# Editing a minibinder against a glutaredoxin family protein

The target is a glutaredoxin family protein from Actinomycetota, possibly a single domain of it.

Target sequence: MKVTIIGRPGCHLCEVAEGVIKDLILERDIEFEKLSILDDPKLAARYSEEIPVILIDGKVHDIFRVDEKRFLNAIGDGSTR

Starting binder: SIHRLLREINPHVRGDSDLYDRFIDIINAMEDPYEMLRAAYRLLRRARREGAREAVRHLRELVREVERAIAAQ

In silico complex, binder last:
Amino acid sequence: MKVTIIGRPGCHLCEVAEGVIKDLILERDIEFEKLSILDDPKLAARYSEEIPVILIDGKVHDIFRVDEKRFLNAIGDGSTR
Amino acid sequence: SIHRLLREINPHVRGDSDLYDRFIDIINAMEDPYEMLRAAYRLLRRARREGAREAVRHLRELVREVERAIAAQ
């Protein structure tokens, strides 16, 4: 299972979301990745209006924020290893 | 634009987990306007059933905008 945050430098909401996710996936077998819309024009074209965008295994799970209960529910089925 | 309409819908579906899952389906379908239209209609039907009148209004605008984008191709 892989969790991706799409954001950009200087995005406060992106930083908050990253902190929440890192705390929630601590001690779990979950790969984490952070991508910037500044580094990839395809990401900018798709996501720049919705950052931070949270992907779980390549699919959008949430935008603008991380809801802890919703996120834990989404990862609990596939991340117990 | 479509992005602006999605921002307007968000606060009206965000607090209902079933509606919000259908809203996220629209975000996931944005690269295929026909799939996006199907996802928008699914959310619209559920929002009508639940009496979420503001969500319904913004969703009708979204459906029209996606239909216009399809027709322009």

All structures and binding outcomes here are computed, and none has been checked by experiment.

## Round 1: Y20K

As a result of Y20K, predicted affinity toward the target is reduced. Tyr20, on the binder's second helix, hydrogen-bonds to target Asp62 and lies against target Arg70, whereas the lysine variant has no reliable placement. Lysine gives up the ring and probably brings an unwelcome positive charge toward Arg70. The starting design remains the parent sequence.

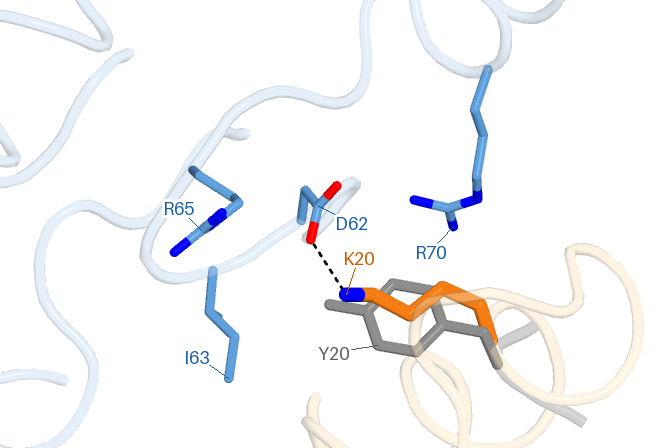
Y20K beside target Asp62, Ile63, Arg65 and Arg70, with the old side chain gray, the new one orange and the target's residues blue. Here and below, any dashes link polar atoms that lie close in one sampled model; the text counts only contacts that most of the models share.

## Round 2: N28H

The short version for N28H: much worse predicted binding. Asn28, also on helix 2, rests against target Val60 and hydrogen-bonds to its backbone. With histidine, the complex cannot be modelled with confidence. A backbone partner demands precise geometry, which the bulkier ring may be unable to supply. Asn28 stays.

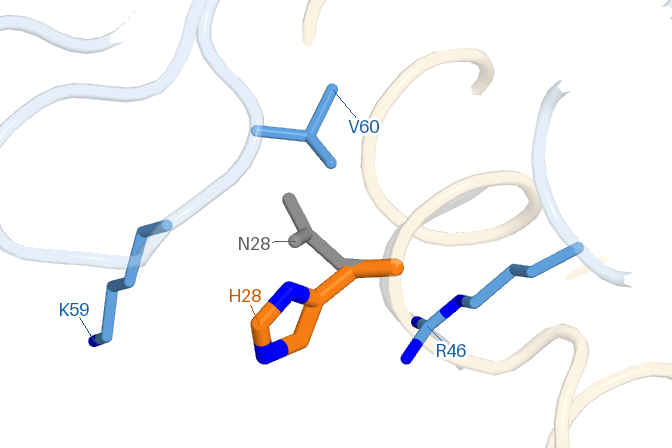
N28H with target Arg46, Lys59 and Val60.

## Round 3: D18E

The D18E variant shows improved predicted binding. Neither side chain at this helix 2 position makes steady contact with the target, but binder Tyr20 now leans on target Asp62, and binder Ile27 reaches target Ile63. Glutamate suits helices better than aspartate, so it may steady the helix carrying both. D18E enters the parent sequence.

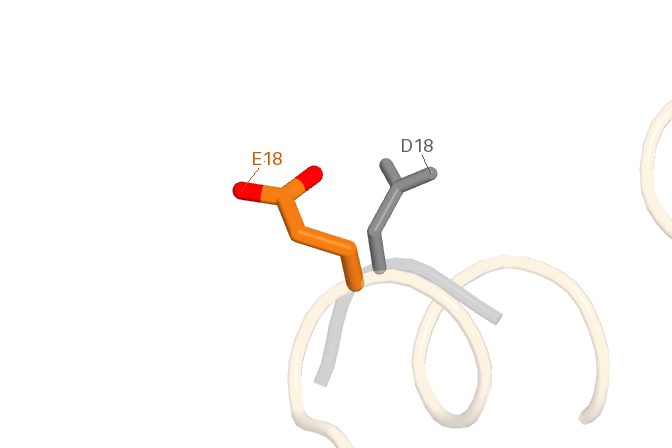
D18E, with no target residue near enough to draw.

## Round 4: R48E

If the binder undergoes R48E, its complex is predicted to form more readily. Position 48, on helix 3, has no lasting target contact before or after, so the contacts do not explain the gain. The charge reversal might relieve repulsion within this arginine-rich helix. R48E is carried forward.

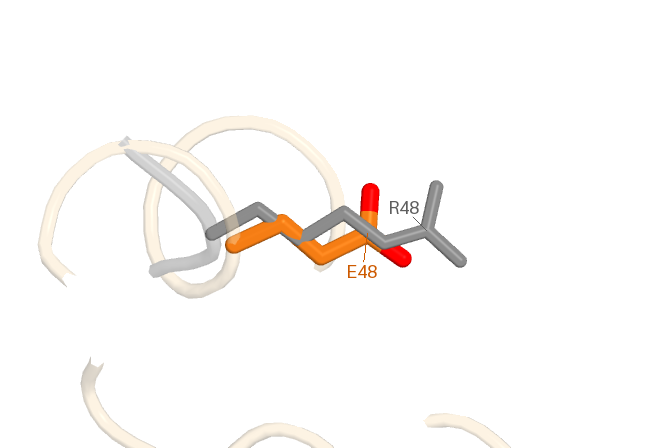
R48E, with no target residue in range.

## Round 5: H12E and P33S

As a result of H12E and P33S together, predicted affinity falls sharply, and the binder has no dependable position on the target. Neither His12 on helix 1 nor Pro33 on helix 3 is a steady contact in the parent sequence. The effect is presumably indirect, and this round cannot assign it to either edit. Both are dropped.

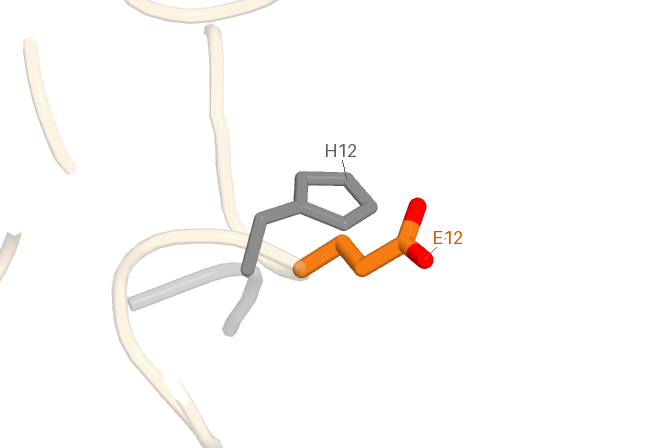
H12E overlaid on the parent's pose, with no target residue close enough to show.

## Round 6: H12E, E31D and A39E

The short version for H12E, E31D and A39E: far worse predicted binding, again without a trustworthy model of the complex. Of these binder positions, only Glu31, in the loop after helix 2, touches the target, at Arg46. Ala39 on helix 3 has no steady contact. H12E is shared with round 5, making it a suspect, though it has not been tested alone. The parent sequence stands.

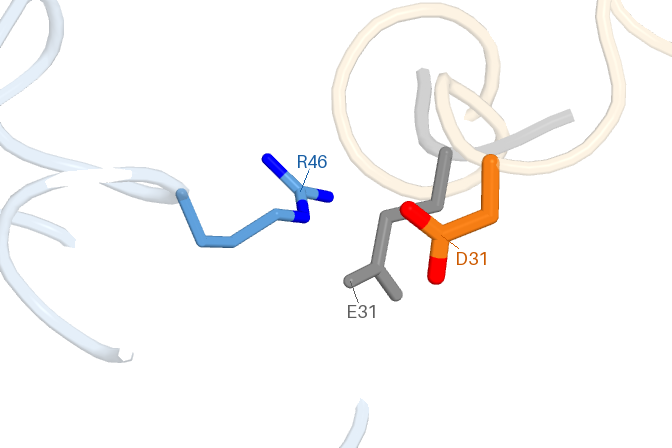
E31D overlaid on the parent's pose, beside target Arg46.

## Round 7: E31D, P33S and Y41K

The variant combining E31D, P33S and Y41K shows improved predicted binding. In the parent sequence, Glu31 lies against target Arg46, but the salt bridge it had in the starting design is absent. The shorter Asp31 keeps the contact and pairs the charges again. Positions 33 and 41, on helix 3, remain off the interface.

The salt bridge is a plausible contributor, but no edit is isolated, and all three are kept. Since E31D and P33S are tolerated here, suspicion of H12E grows.

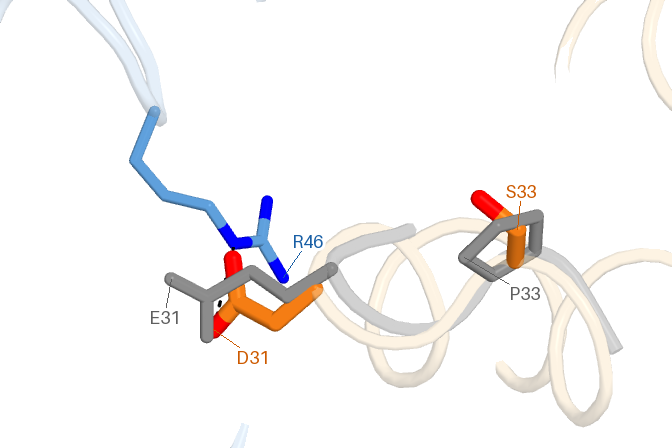
E31D and P33S, with target Arg46.

## Round 8: Y20W

If the binder undergoes Y20W, its complex is expected to form far less readily. Tryptophan keeps the hydrogen bond to target Asp62 and the contact with Arg70, and trades packing against Asp62 for Ile63. Elsewhere, binder Arg7, Phe23 and Ile24 lose their packing against target Phe64, Ile63 and His61, respectively. The larger ring seems to dislodge the surrounding interface, and Tyr20 stays.

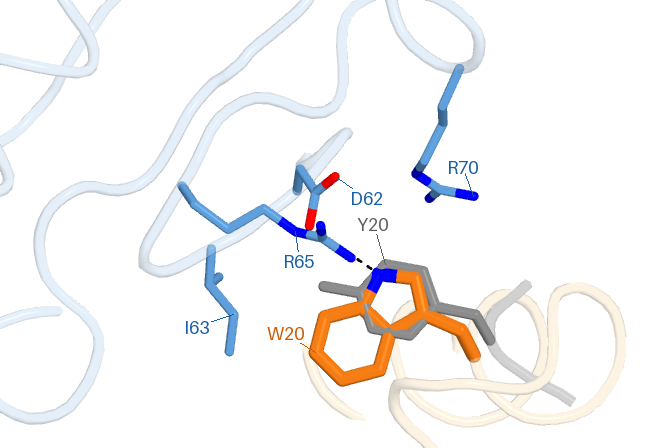
Y20W among target Asp62, Ile63, Arg65 and Arg70.

## Round 9: I27L

As a result of I27L, predicted affinity is neither clearly gained nor lost. Both side chains nestle against target Val60 and Ile63, while the binder's backbone here hydrogen-bonds to target Arg46. Binder Ile24 loses contact with target Asp62, at little apparent cost. This hydrophobic patch seems to accept either isomer, and the parent sequence keeps Ile27.

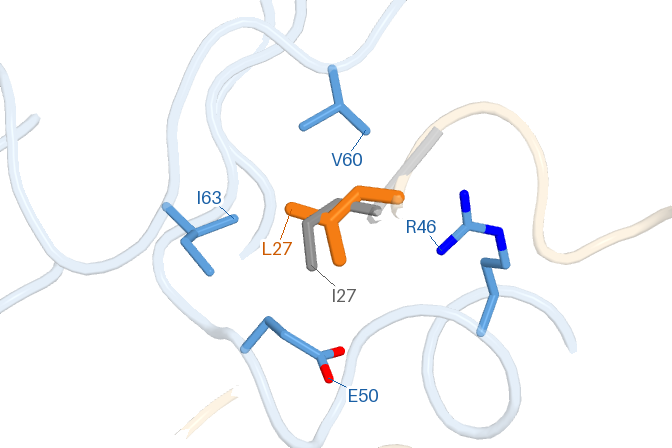
I27L with target Arg46, Glu50, Val60 and Ile63.

## Round 10: F23S

The short version for F23S: much weaker predicted binding. Phe23 on helix 2 covers target Ile63, whereas serine makes no steady contact, and binder Ile24 comes away from target Asp62. A small polar side chain probably leaves a gap over this nonpolar surface. The edit is discarded.

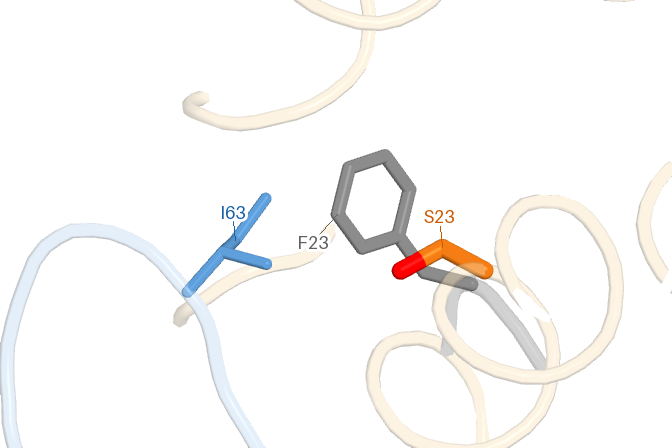
F23S beside target Ile63.

## Round 11: I24F

The I24F variant shows greatly reduced predicted binding. Ile24 on helix 2 sits along the target strand at Val60, His61 and Asp62. Phenylalanine keeps these contacts and adds target Ile63 and Arg70, but binder Ile27 loses Ile63. The ring may crowd a site already well filled, so a longer reach need not mean a better fit. Ile24 stays.

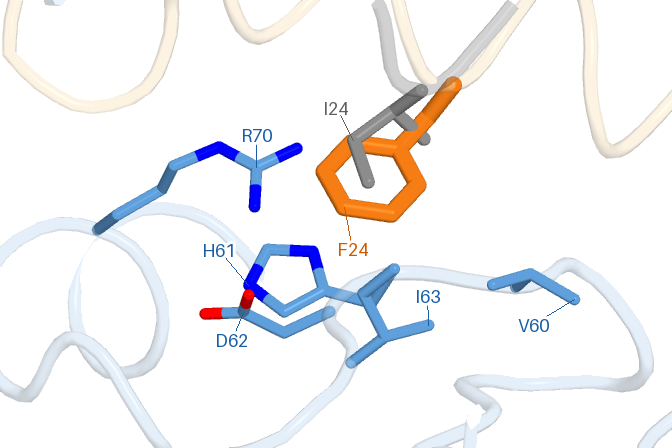
I24F against target Val60, His61, Asp62, Ile63 and Arg70.

## Round 12: L6A

If the binder undergoes L6A, its complex is predicted to form less readily. Leu6 on helix 1 only grazes target Glu50, and alanine has no steady contact. Binder Asn28 also slips off target Lys59. These small changes explain little, and leucine may instead help hold the binder's helices in place. It is retained.

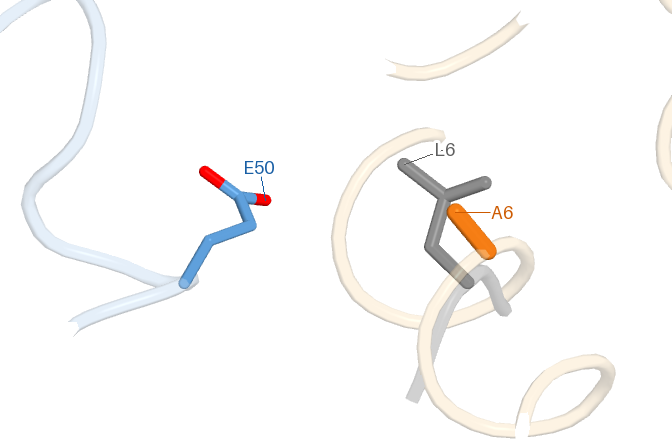
L6A near target Glu50.

## Round 13: R22L and H58L

As a result of R22L and H58L, predicted affinity rises. Neither position, on helices 2 and 4 respectively, steadily touches the target before or after. However, the binder's loop residue Arg14 gains a salt bridge to target Asp62 and a hydrogen bond to the backbone of target Ile63, while binder Asn28 loses contact with target Lys59. The leucines may adjust the fold in a way that seats this loop better. Their separate effects are unknown, and both join the parent sequence.

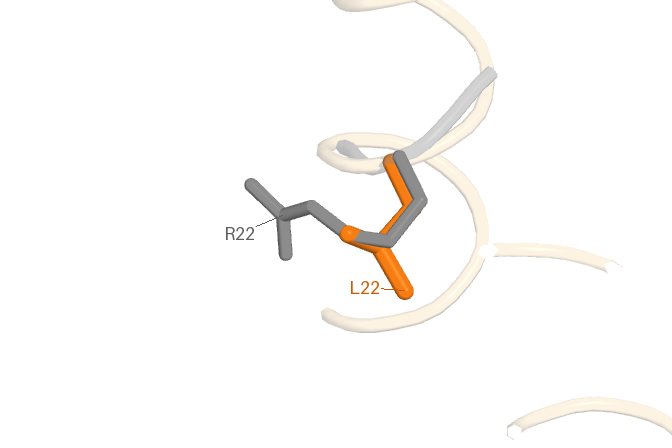
R22L, with no target residue near enough to appear.

## Round 14: Y20N

The short version for Y20N: far poorer predicted binding. Asparagine merely brushes target Asp62 and Arg70, without tyrosine's hydrogen bond. Binder Arg7 and Arg14 lose their hydrogen bonds to the target backbone at Glu49 and Ile63, though binder Asn28 regains target Lys59. With lysine, tryptophan and asparagine all faring worse, the site appears to need tyrosine's particular ring size and polar tip. Tyr20 stays.

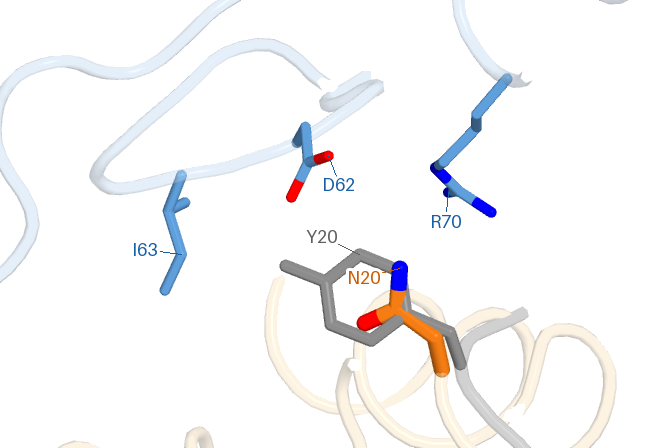
Y20N with target Asp62, Ile63 and Arg70.

## Round 15: R14K

The R14K variant shows much reduced predicted binding. Lysine preserves the salt bridge to target Asp62, but loses the hydrogen bond to the Ile63 backbone and the contact with target Arg65. Escaping the like charge of Arg65 does not compensate. Arginine's broad, flat guanidinium group can probably serve several partners in a way that lysine's amine cannot. Arg14 is kept.

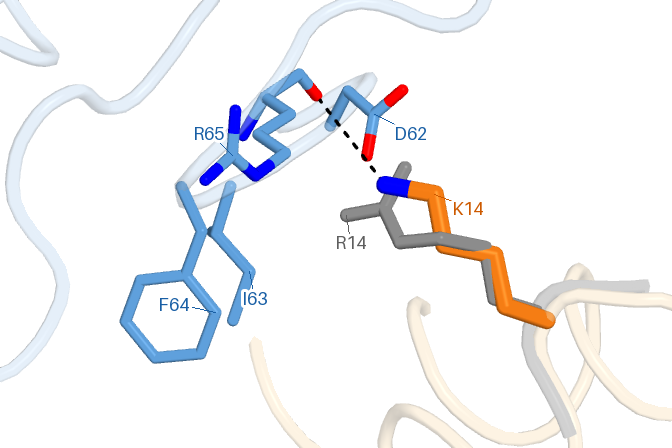
R14K near target Asp62, Ile63, Phe64 and Arg65.

## Round 16: H3Q, F23Y and I27A

If the binder undergoes H3Q, F23Y and I27A, its complex is expected to form much less readily. On helix 1, Gln3 still rests against target Glu49, but replaces histidine's hydrogen bond to target Glu50 with one to the Glu49 backbone. Tyr23 only skims target Ile63 and Phe64. Ala27 scarcely reaches target Val60 and Ile63, and its backbone no longer bonds to target Arg46. Thinner hydrophobic packing is a plausible cause, but the edits cannot be separated. None is kept.

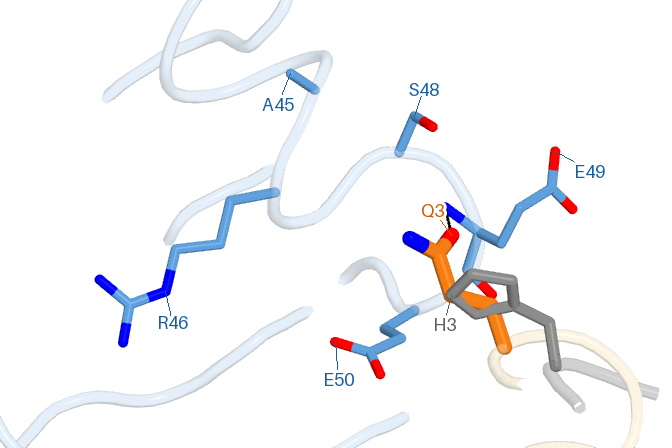
H3Q with target Ala45, Arg46, Ser48, Glu49 and Glu50.

## Round 17: R7K and N28Q

As a result of R7K and N28Q, predicted affinity declines. On helix 1, Lys7 still touches target Phe64 but lacks arginine's bonds to target Glu49, both the salt bridge and the hydrogen bond to its backbone. Gln28 keeps the hydrogen bond to the target's Val60 backbone but no longer lies against that residue. The backbone bond to target Arg46 moves from binder position 27 to 28, and binder Met30 gains contact with target Glu50. Losing the hold on Glu49 may matter, though either edit could be responsible. The parent sequence is unchanged.

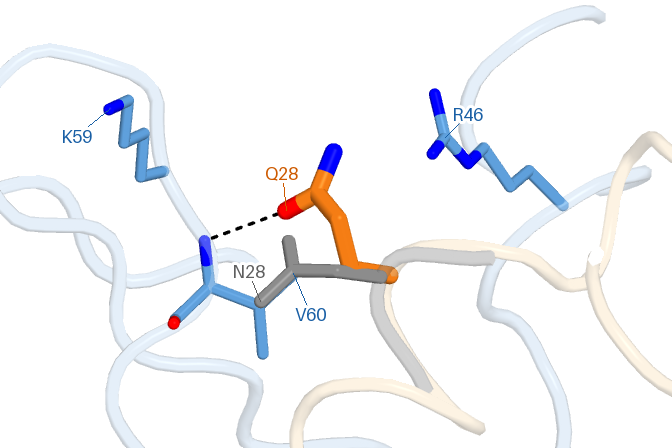
N28Q beside target Arg46, Lys59 and Val60.

## The resulting design

The best design is the parent sequence from round 13, carrying D18E, R22L, E31D, P33S, Y41K, R48E and H58L. It has a confidently modelled interface and is predicted to bind far better than the starting design.

Final binder: SIHRLLREINPHVRGDSELYDLFIDIINAMDDSYEMLRAAKRLLRRAEREGAREAVRLLRELVREVERAIAAQ

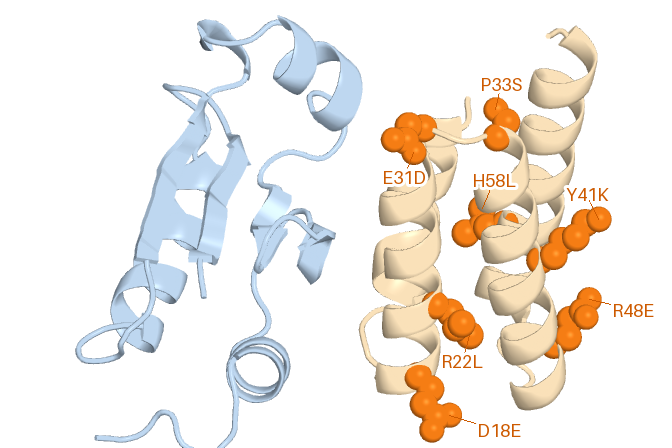
The whole final complex, with the target pale blue, the binder pale orange and side chains that differ from the start as orange spheres.

## What this target wants from a binder

The predictions favor a snug hydrophobic face over the target strand from Val60 to Ile63. Binder helix 2 supplies it with Phe23, Ile24 and either isoleucine or leucine at 27. Beside these, they favor Tyr20, spanning target Asp62 and Arg70, and the compact amide of Asn28 at the Val60 backbone. Binder Asp21 adds a salt bridge to Arg70, though it is never varied.

The models also favor arginine at binder position 14, engaging target Asp62 and the Ile63 backbone. On helix 1, Arg7 holds target Glu49 and Phe64, His3 meets Glu49 and Glu50, and Asn10 touches Phe64. The evidence for Arg7 and His3 comes only from combined edits, and Asn10 is untested.

The predictions argue against larger rings at 20 and 24, histidine at 28, small side chains at 6, 20 and 23, lysine at 14 or 20, and possibly glutamate at 12. They favor keeping the central contacts and exploring around them: none of the retained edits is a steady contact in the final model, not even Asp31, which suggests that they help by supporting the residues that are.